Researcher: A phenylalanine on the target sits where both helices of an 88-residue minibinder converge. The target is an ArsR family transcriptional regulator from Carnobacteriaceae.

Its sequence, possibly a single domain, is: MIDKETLENASLLFKALSDSTRLTIIYQLSLSEMNVNTIARTLHMEQSTVSHQLKILKSARLVKSRREGKTRIYSISDEHVQELISQVTSHVQEKRD

The starting binder is: PSEPELEAEMPSLLRALIRQAAVNLRLAARVIFQSVKVEADAGSGGEEARRARRELATLERELSAALAIFQRYDARFEATLEEWKRLQ

This is the structural model for those sequences.
């Protein structure tokens, strides 16, 4: 029997994954850690939009942050999340030969 | 629905959501990859550039459709979890 806490954590995770913008941010961060400005520039989005989505991802424990000087650096939360993303995306990169 | 029925349904909904999340992440990666190709071809203006843009649009529609599937499973999961919690 799956316990209540696990089910509630899964609910939060799935809500965080229910958006195309958040999915693209997750993928981008799986390639490299970056600050809000770099994410926004790379994805051609407003910084305020990216910052809002990162708060959602952080509360779902998919990403984490640390401060470096005046900037905040975001990265994938842990190696288990990183490994899952890498396994899912490897087939896209096998492509064209 | 009874508590045993809800408990039986939740594992299958979890598996569907996890499977669909993997599909959706793969599509998001393909969208990003194709976006880079569109940008690289932007100056050529020929059939290659038009094809790259059409392929990107197709992938974006596929991601949108796949996300809709995920959202329907998530809505069902949320409803099932809420009812299961009420019976506890």
């Amino acid at each position: 029997m799956i316990d209540k806490e696990t089910l509630e954590n899964a609910s939060l995770l799935f809500k965080a994954l229910s958006d195309s913008t958040r999915l693209t941010i997750i993928y981008q961060l799986s390639l490299s850690e970056m600050n809000v400005n770099t994410i926004a520039r790379t994805l051609h989005m407003e910084q305020s939009t990216v910052s809002h989505q990162l708060k959602i991802l952080k509360s779902a424990r998919l990403v984490k942050s640390r401060r470096e000087g005046k900037t905040r650096i975001y990265s994938i939360s842990d190696e288990h999340v990183q490994e899952l993303i890498s396994q899912v995306t490897s087939h896209v990169q096998e492509k064209r030969d | 629905p009874s508590e045993p029925e809800l408990e039986a349904e939740m594992p299958s909904l979890l598996r569907a959501l996890i499977r669909q999340a993997a599909v959706n992440l793969r599509l998001a990666a393909r969208v990003i990859f194709q976006s880079v190709k569109v940008e690289a071809d932007a100056g050529s203006g020929g059939e290659e550039a038009r094809r790259a843009r059409r392929e990107l649009a197709t992938l974006e529609r596929e991601l949108s459709a796949a996300l809709a599937i995920f959202q329907r499973y998530d809505a069902r999961f949320e409803a099932t979890l809420e009812e299961w919690k009420r019976l506890q």

Modeller: That residue is the target's F14. All structures and binding effects here are computed rather than measured, with variants compared by a model's rating of the interface.

Researcher: The first trial is A21→S/F70→D. On the binder's first helix, A21 grazes target L17, and on its second, F70 rests against target F14, L17 and S18. What happens?

Modeller: The pair is predicted to be very harmful, and no reliable complex emerges. Burying a carboxylate against hydrophobic side chains is a plausible cause, though the serine may contribute.

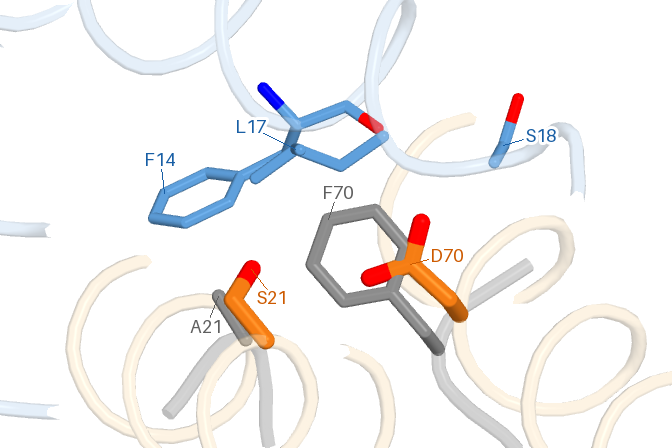
A21→S/F70→D near target F14, L17 and S18, with old side chains gray, new ones orange and target residues blue. The close-ups each come from a single predicted structure, whose polar contacts are dashed; only those that persist from model to model count as bonds in the text.

Researcher: What about F33→T/L67→F? Binder F33 has no steady partner, while L67 lies against the target's S18, D19 and S20.

Modeller: The predicted effect is strongly negative, leaving the binder's placement uncertain. A ring at 67 may be too bulky where this target loop enters a helix, but neither edit is tested alone.

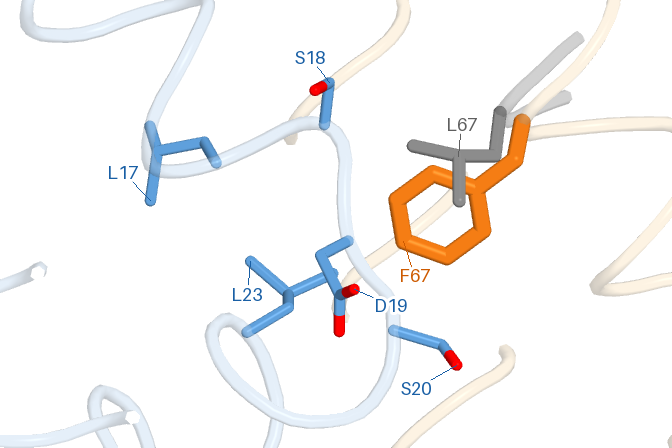
L67→F beside target S18, D19 and S20.

Researcher: And A29→Y? This first-helix alanine sits against target Y27.

Modeller: It is far inferior by the score, with no dependable pose. Tyrosine probably needs more room than exists where the methyl group meets the target's ring.

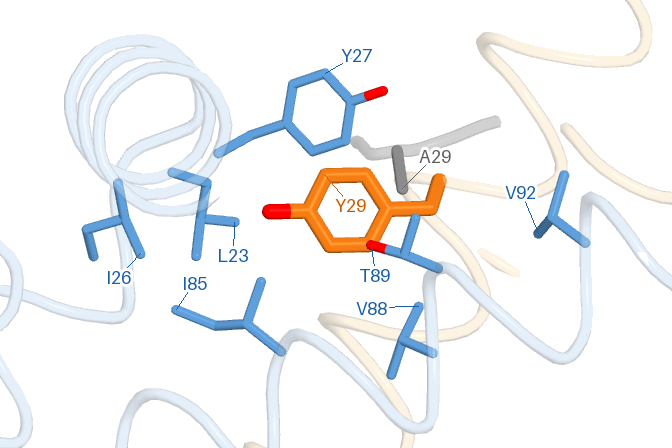
A29→Y among target Y27, I85, T89 and V92.

Researcher: How does F70→M fare, replacing the ring that covers target F14, L17 and S18?

Modeller: It is predicted to be harmful, so the starting design remains the current lead. The new contacts cannot be placed with confidence. Methionine is hydrophobic but flexible, which suggests that this patch prefers a broad, rigid ring.

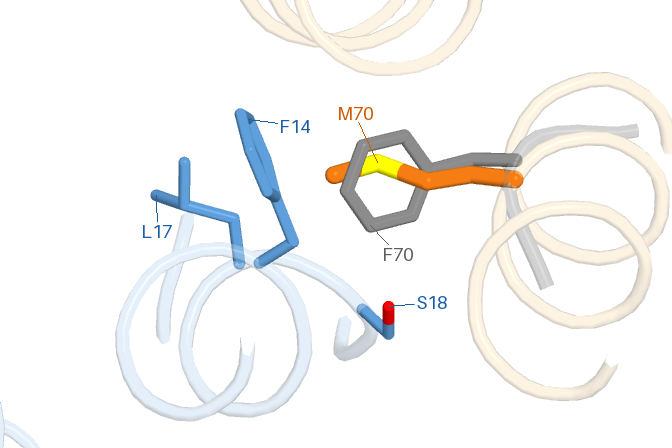
F70→M beside target F14, L17 and S18.

Researcher: Next is I32→V, where the binder's isoleucine touches target T24 and Y27.

Modeller: The predicted effect is large and positive, and this becomes the current lead. Valine keeps both partners, while binder R26 gains contact with target V88, and binder V31 with target T24. Removing one carbon may let the first helix settle closer.

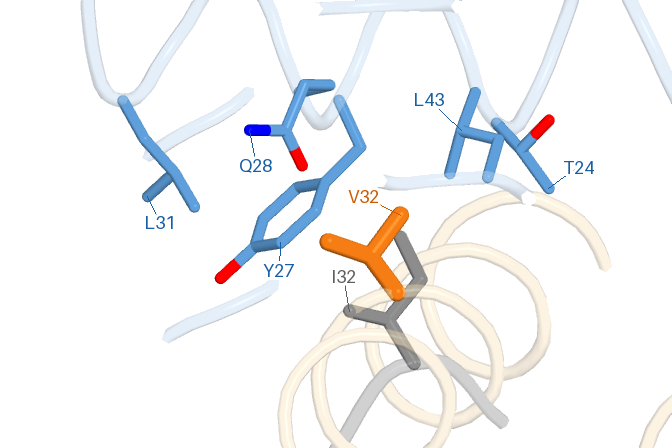
I32→V near target T24, Y27 and Q28.

Researcher: With V32 carried forward, what does M10→Y/R26→L do? Binder M10 meets target L7, and R26 lies along target V88 and V92.

Modeller: It is far inferior to the current lead by the score. Both replacements keep those partners, though binder A29 loses a contact with target T89. The contacts explain little of so large a drop, and either edit could be responsible.

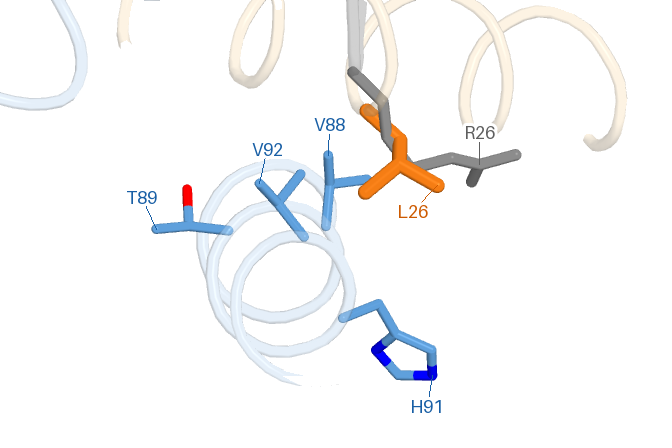
R26→L near target V88, T89 and V92.

Researcher: And E7→D, near the binder's N terminus, where glutamate touches target M1?

Modeller: That is predicted to be harmless, but without a gain it is not kept. The shorter aspartate only brushes M1, and binder F77 picks up target A10. The contact with the target's tip seems to matter little.

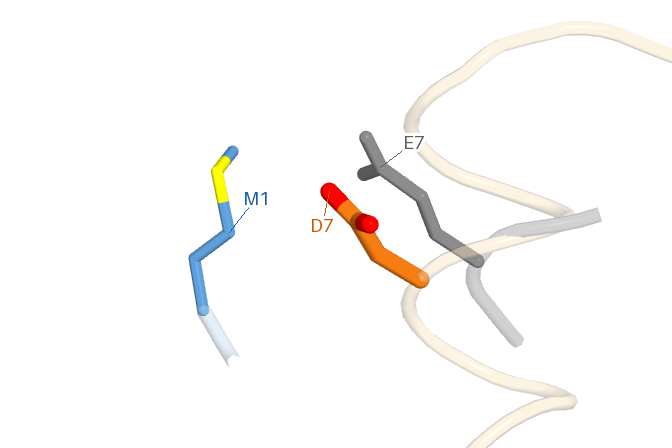
E7→D beside target M1.

Researcher: What follows from A28→E? The binder's alanine faces target L23 and T24.

Modeller: A strongly negative predicted effect, with no trustworthy arrangement of the chains. Glutamate likely brings both excess bulk and a poorly solvated charge into a close contact between helices.

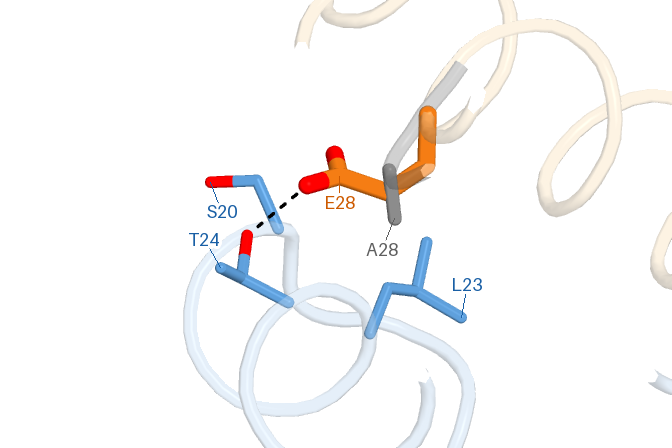
A28→E near target S20, L23 and T24.

Researcher: How about A29→N? In the current lead, that alanine touches target Y27 and T89.

Modeller: It is predicted to be harmful. Asparagine stays against Y27 and forms a hydrogen bond to it, but loses T89. Although some contacts appear elsewhere, binder A22 and R26 leave target V88, and binder V31 leaves target T24. The hydrogen bond apparently cannot repay the disturbed packing.

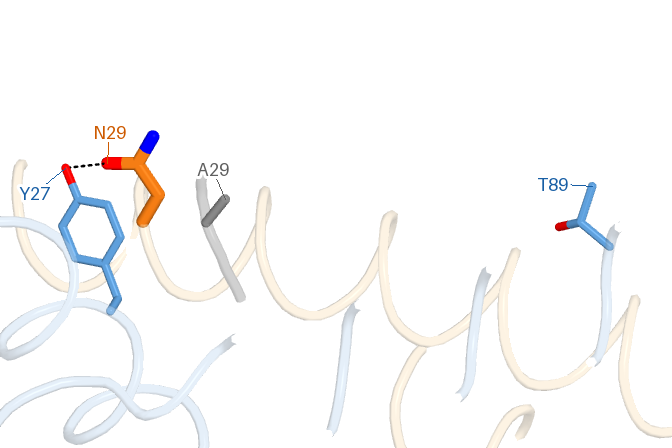
A29→N with target Y27 and T89.

Researcher: And A29→F, at the same spot by target Y27 and T89?

Modeller: By the score it is far inferior, and the binder finds no convincing placement. Since it fares like tyrosine without having the hydroxyl, the ring's bulk is the likely problem.

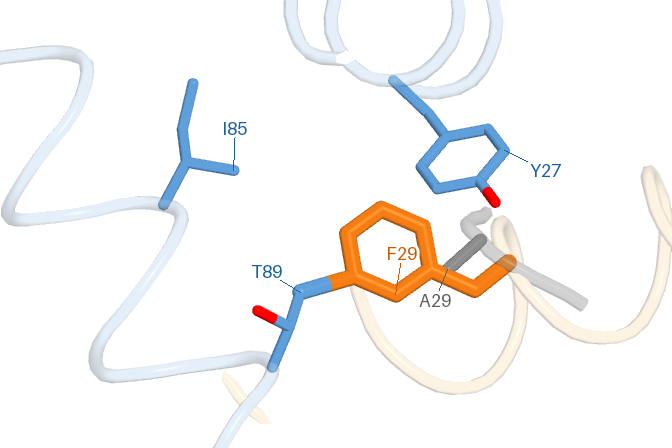
A29→F among target Y27, I85 and T89.

Researcher: Take E7→V/V32→S. Binder E7 touches target M1, and V32 sits against target T24 and Y27.

Modeller: Together they are predicted to be very harmful. V7 still reaches M1, but S32 retains only Y27. Binder A22 also loses target V88, and binder A29 loses target T89. Serine may be too small and polar for this position, though the trial does not isolate it.

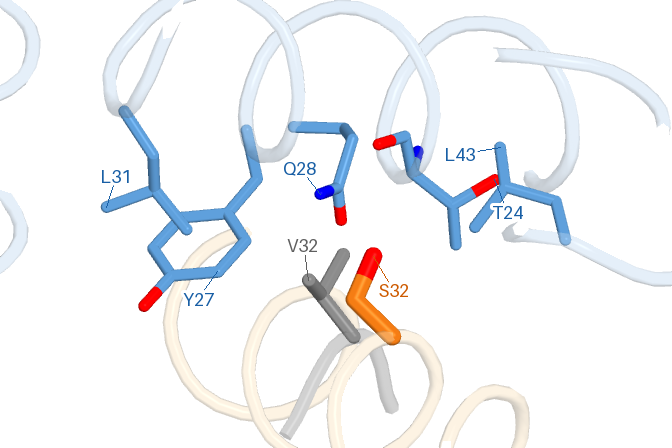
V32→S near target T24, Y27 and Q28.

Researcher: What about L14→M? This first-helix leucine leans on the target's F14.

Modeller: It is predicted to be helpful and joins V32 in the current lead. Methionine keeps the contact with target F14, and binder I18 now reaches that ring too. An unbranched, flexible chain may fit around it more easily.

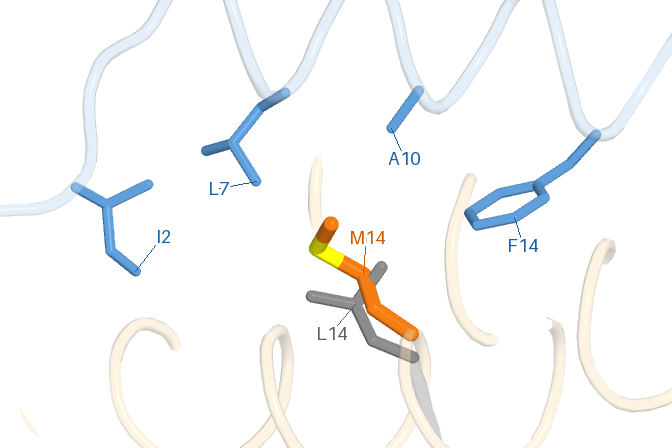
L14→M near target I2, L7, A10 and F14.

Researcher: And E62→R, on the binder's second helix, where glutamate has no lasting contact with the target?

Modeller: The predicted effect is neutral, and the current lead stands. Arginine finds no steady partner either, although contacts shift around binder L25 and R26. The charge reversal is probably tolerated because it lies outside the interface.

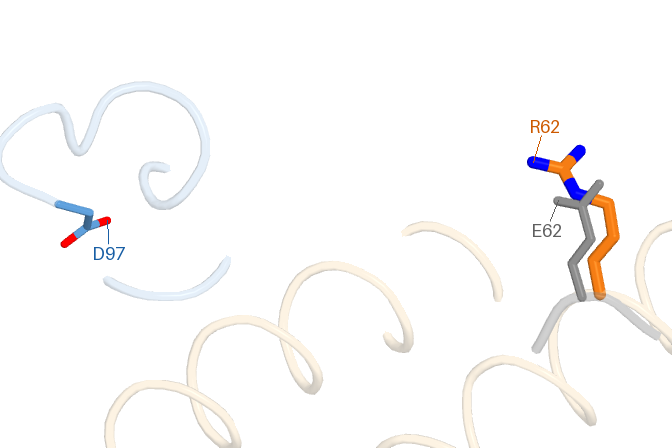
E62→R with target D97.

Researcher: Near the binder's C terminus, K85 forms a salt bridge with target E8. What does K85→R do?

Modeller: It is predicted to be harmless, with no advantage to carry forward. Arginine makes the same salt bridge, so either positive side chain appears to serve.

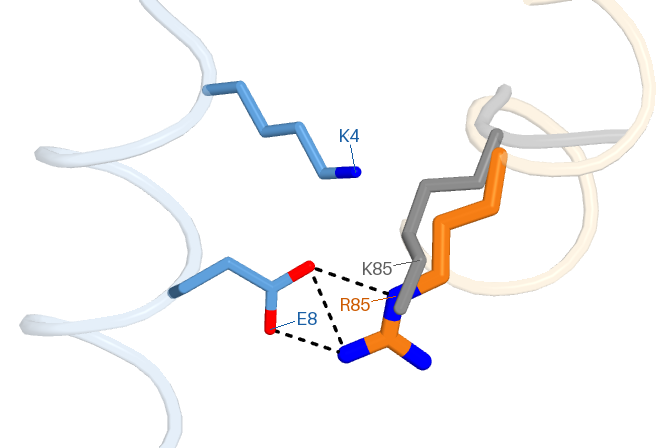
K85→R near target K4 and E8.

Researcher: And K85→A, replacing that same partner of target E8?

Modeller: The score is again about level, and lysine stays. Alanine loses the bridge and has no consistent target contact. The ion pair seems to add little, as is common when water competes for exposed charges.

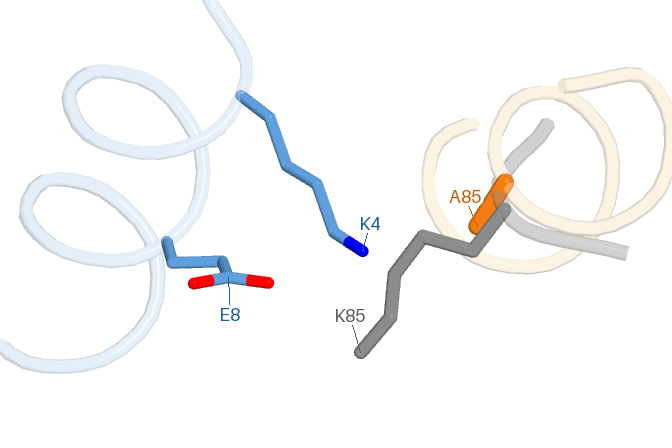
K85→A near target K4 and E8.

Researcher: How does A29→L fare? The alanine now touches target Y27, T89 and V92.

Modeller: Its predicted effect is large and negative. Leucine keeps only Y27, binder L25 trades target I85 and T89 for L23, and binder A28 loses target T24. As with the other replacements here, extra volume probably pushes the helix out of its seat.

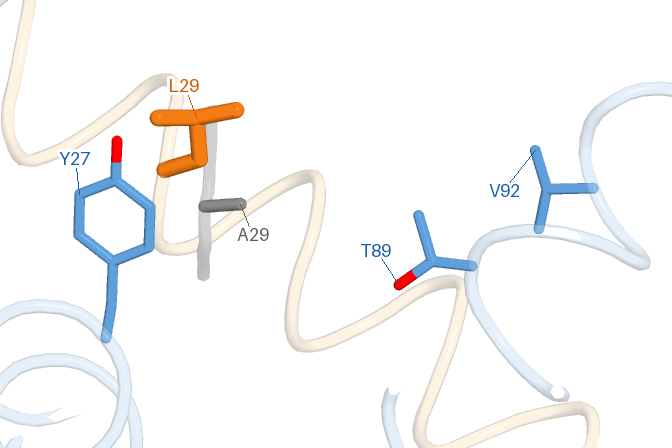
A29→L among target Y27, T89 and V92.

Researcher: What about A21→L/L67→V? Binder A21 only skims target L17, while L67 lies against target S18, D19 and S20.

Modeller: The pair is superior by the score and becomes the current lead. L21 rests against target L17, and V67 keeps D19 and S20. Binder R26 gains a hydrogen bond to the backbone of target V88, and the backbone of binder S35 gains one to target H44. Binder L25 moves from target I85 and T89 to L23, and binder I18 leaves target F14. Filling a gap while trimming bulk by the loop may improve the fit, but neither edit can take the credit alone.

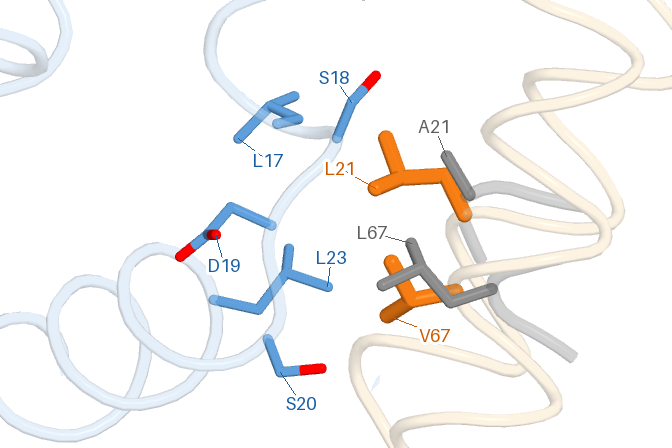
A21→L/L67→V near target L17, S18, D19, S20 and L23.

Researcher: Which design is best overall?

Modeller: The one carrying L14→M/A21→L/I32→V/L67→V. It is far superior to the start by the score, with a confidently predicted interface.

Its sequence is: PSEPELEAEMPSLMRALIRQLAVNLRLAARVVFQSVKVEADAGSGGEEARRARRELATLERELSAAVAIFQRYDARFEATLEEWKRLQ

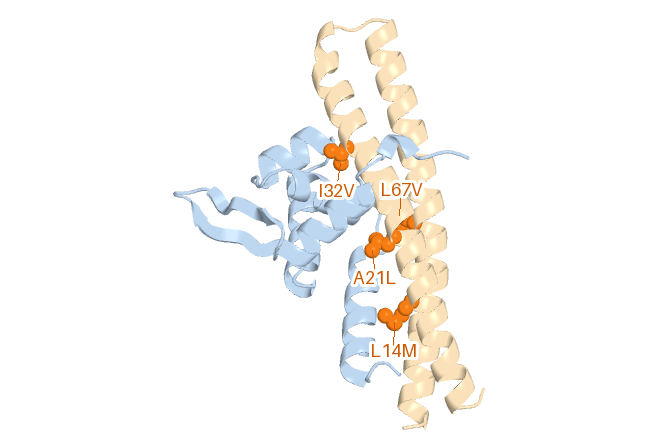
The whole final complex, with the target pale blue, the binder pale orange and side chains that differ from the start as orange spheres.

Researcher: So what does this target want from a binder?

Modeller: The predictions favor hydrophobic cover for the target's L7, F14 and L17, supplied by binder M10, L17, L21, F70 and F77. At binder position 70 they prefer phenylalanine to methionine. At 14 they prefer methionine to leucine, though in the final complex it touches target I2 instead of F14.

Along the target's L23, T24 and Y27, they favor small nonpolar side chains: alanine at binder 28 and 29, and valine at 32. Leucine at 21 and valine at 67 are favored as a pair. Modelled polar contacts border this core, from binder R26 and Q71 to the target's backbone and from binder D74 and E78 to target K15, though none is tested alone.

Binder positions 7, 62 and 85 tolerate the single edits tried. What the predictions disfavor is anything larger than alanine at 29, glutamate at 28 and loss of the ring at 70, along with, less certainly, serine at 32 or a ring at 67.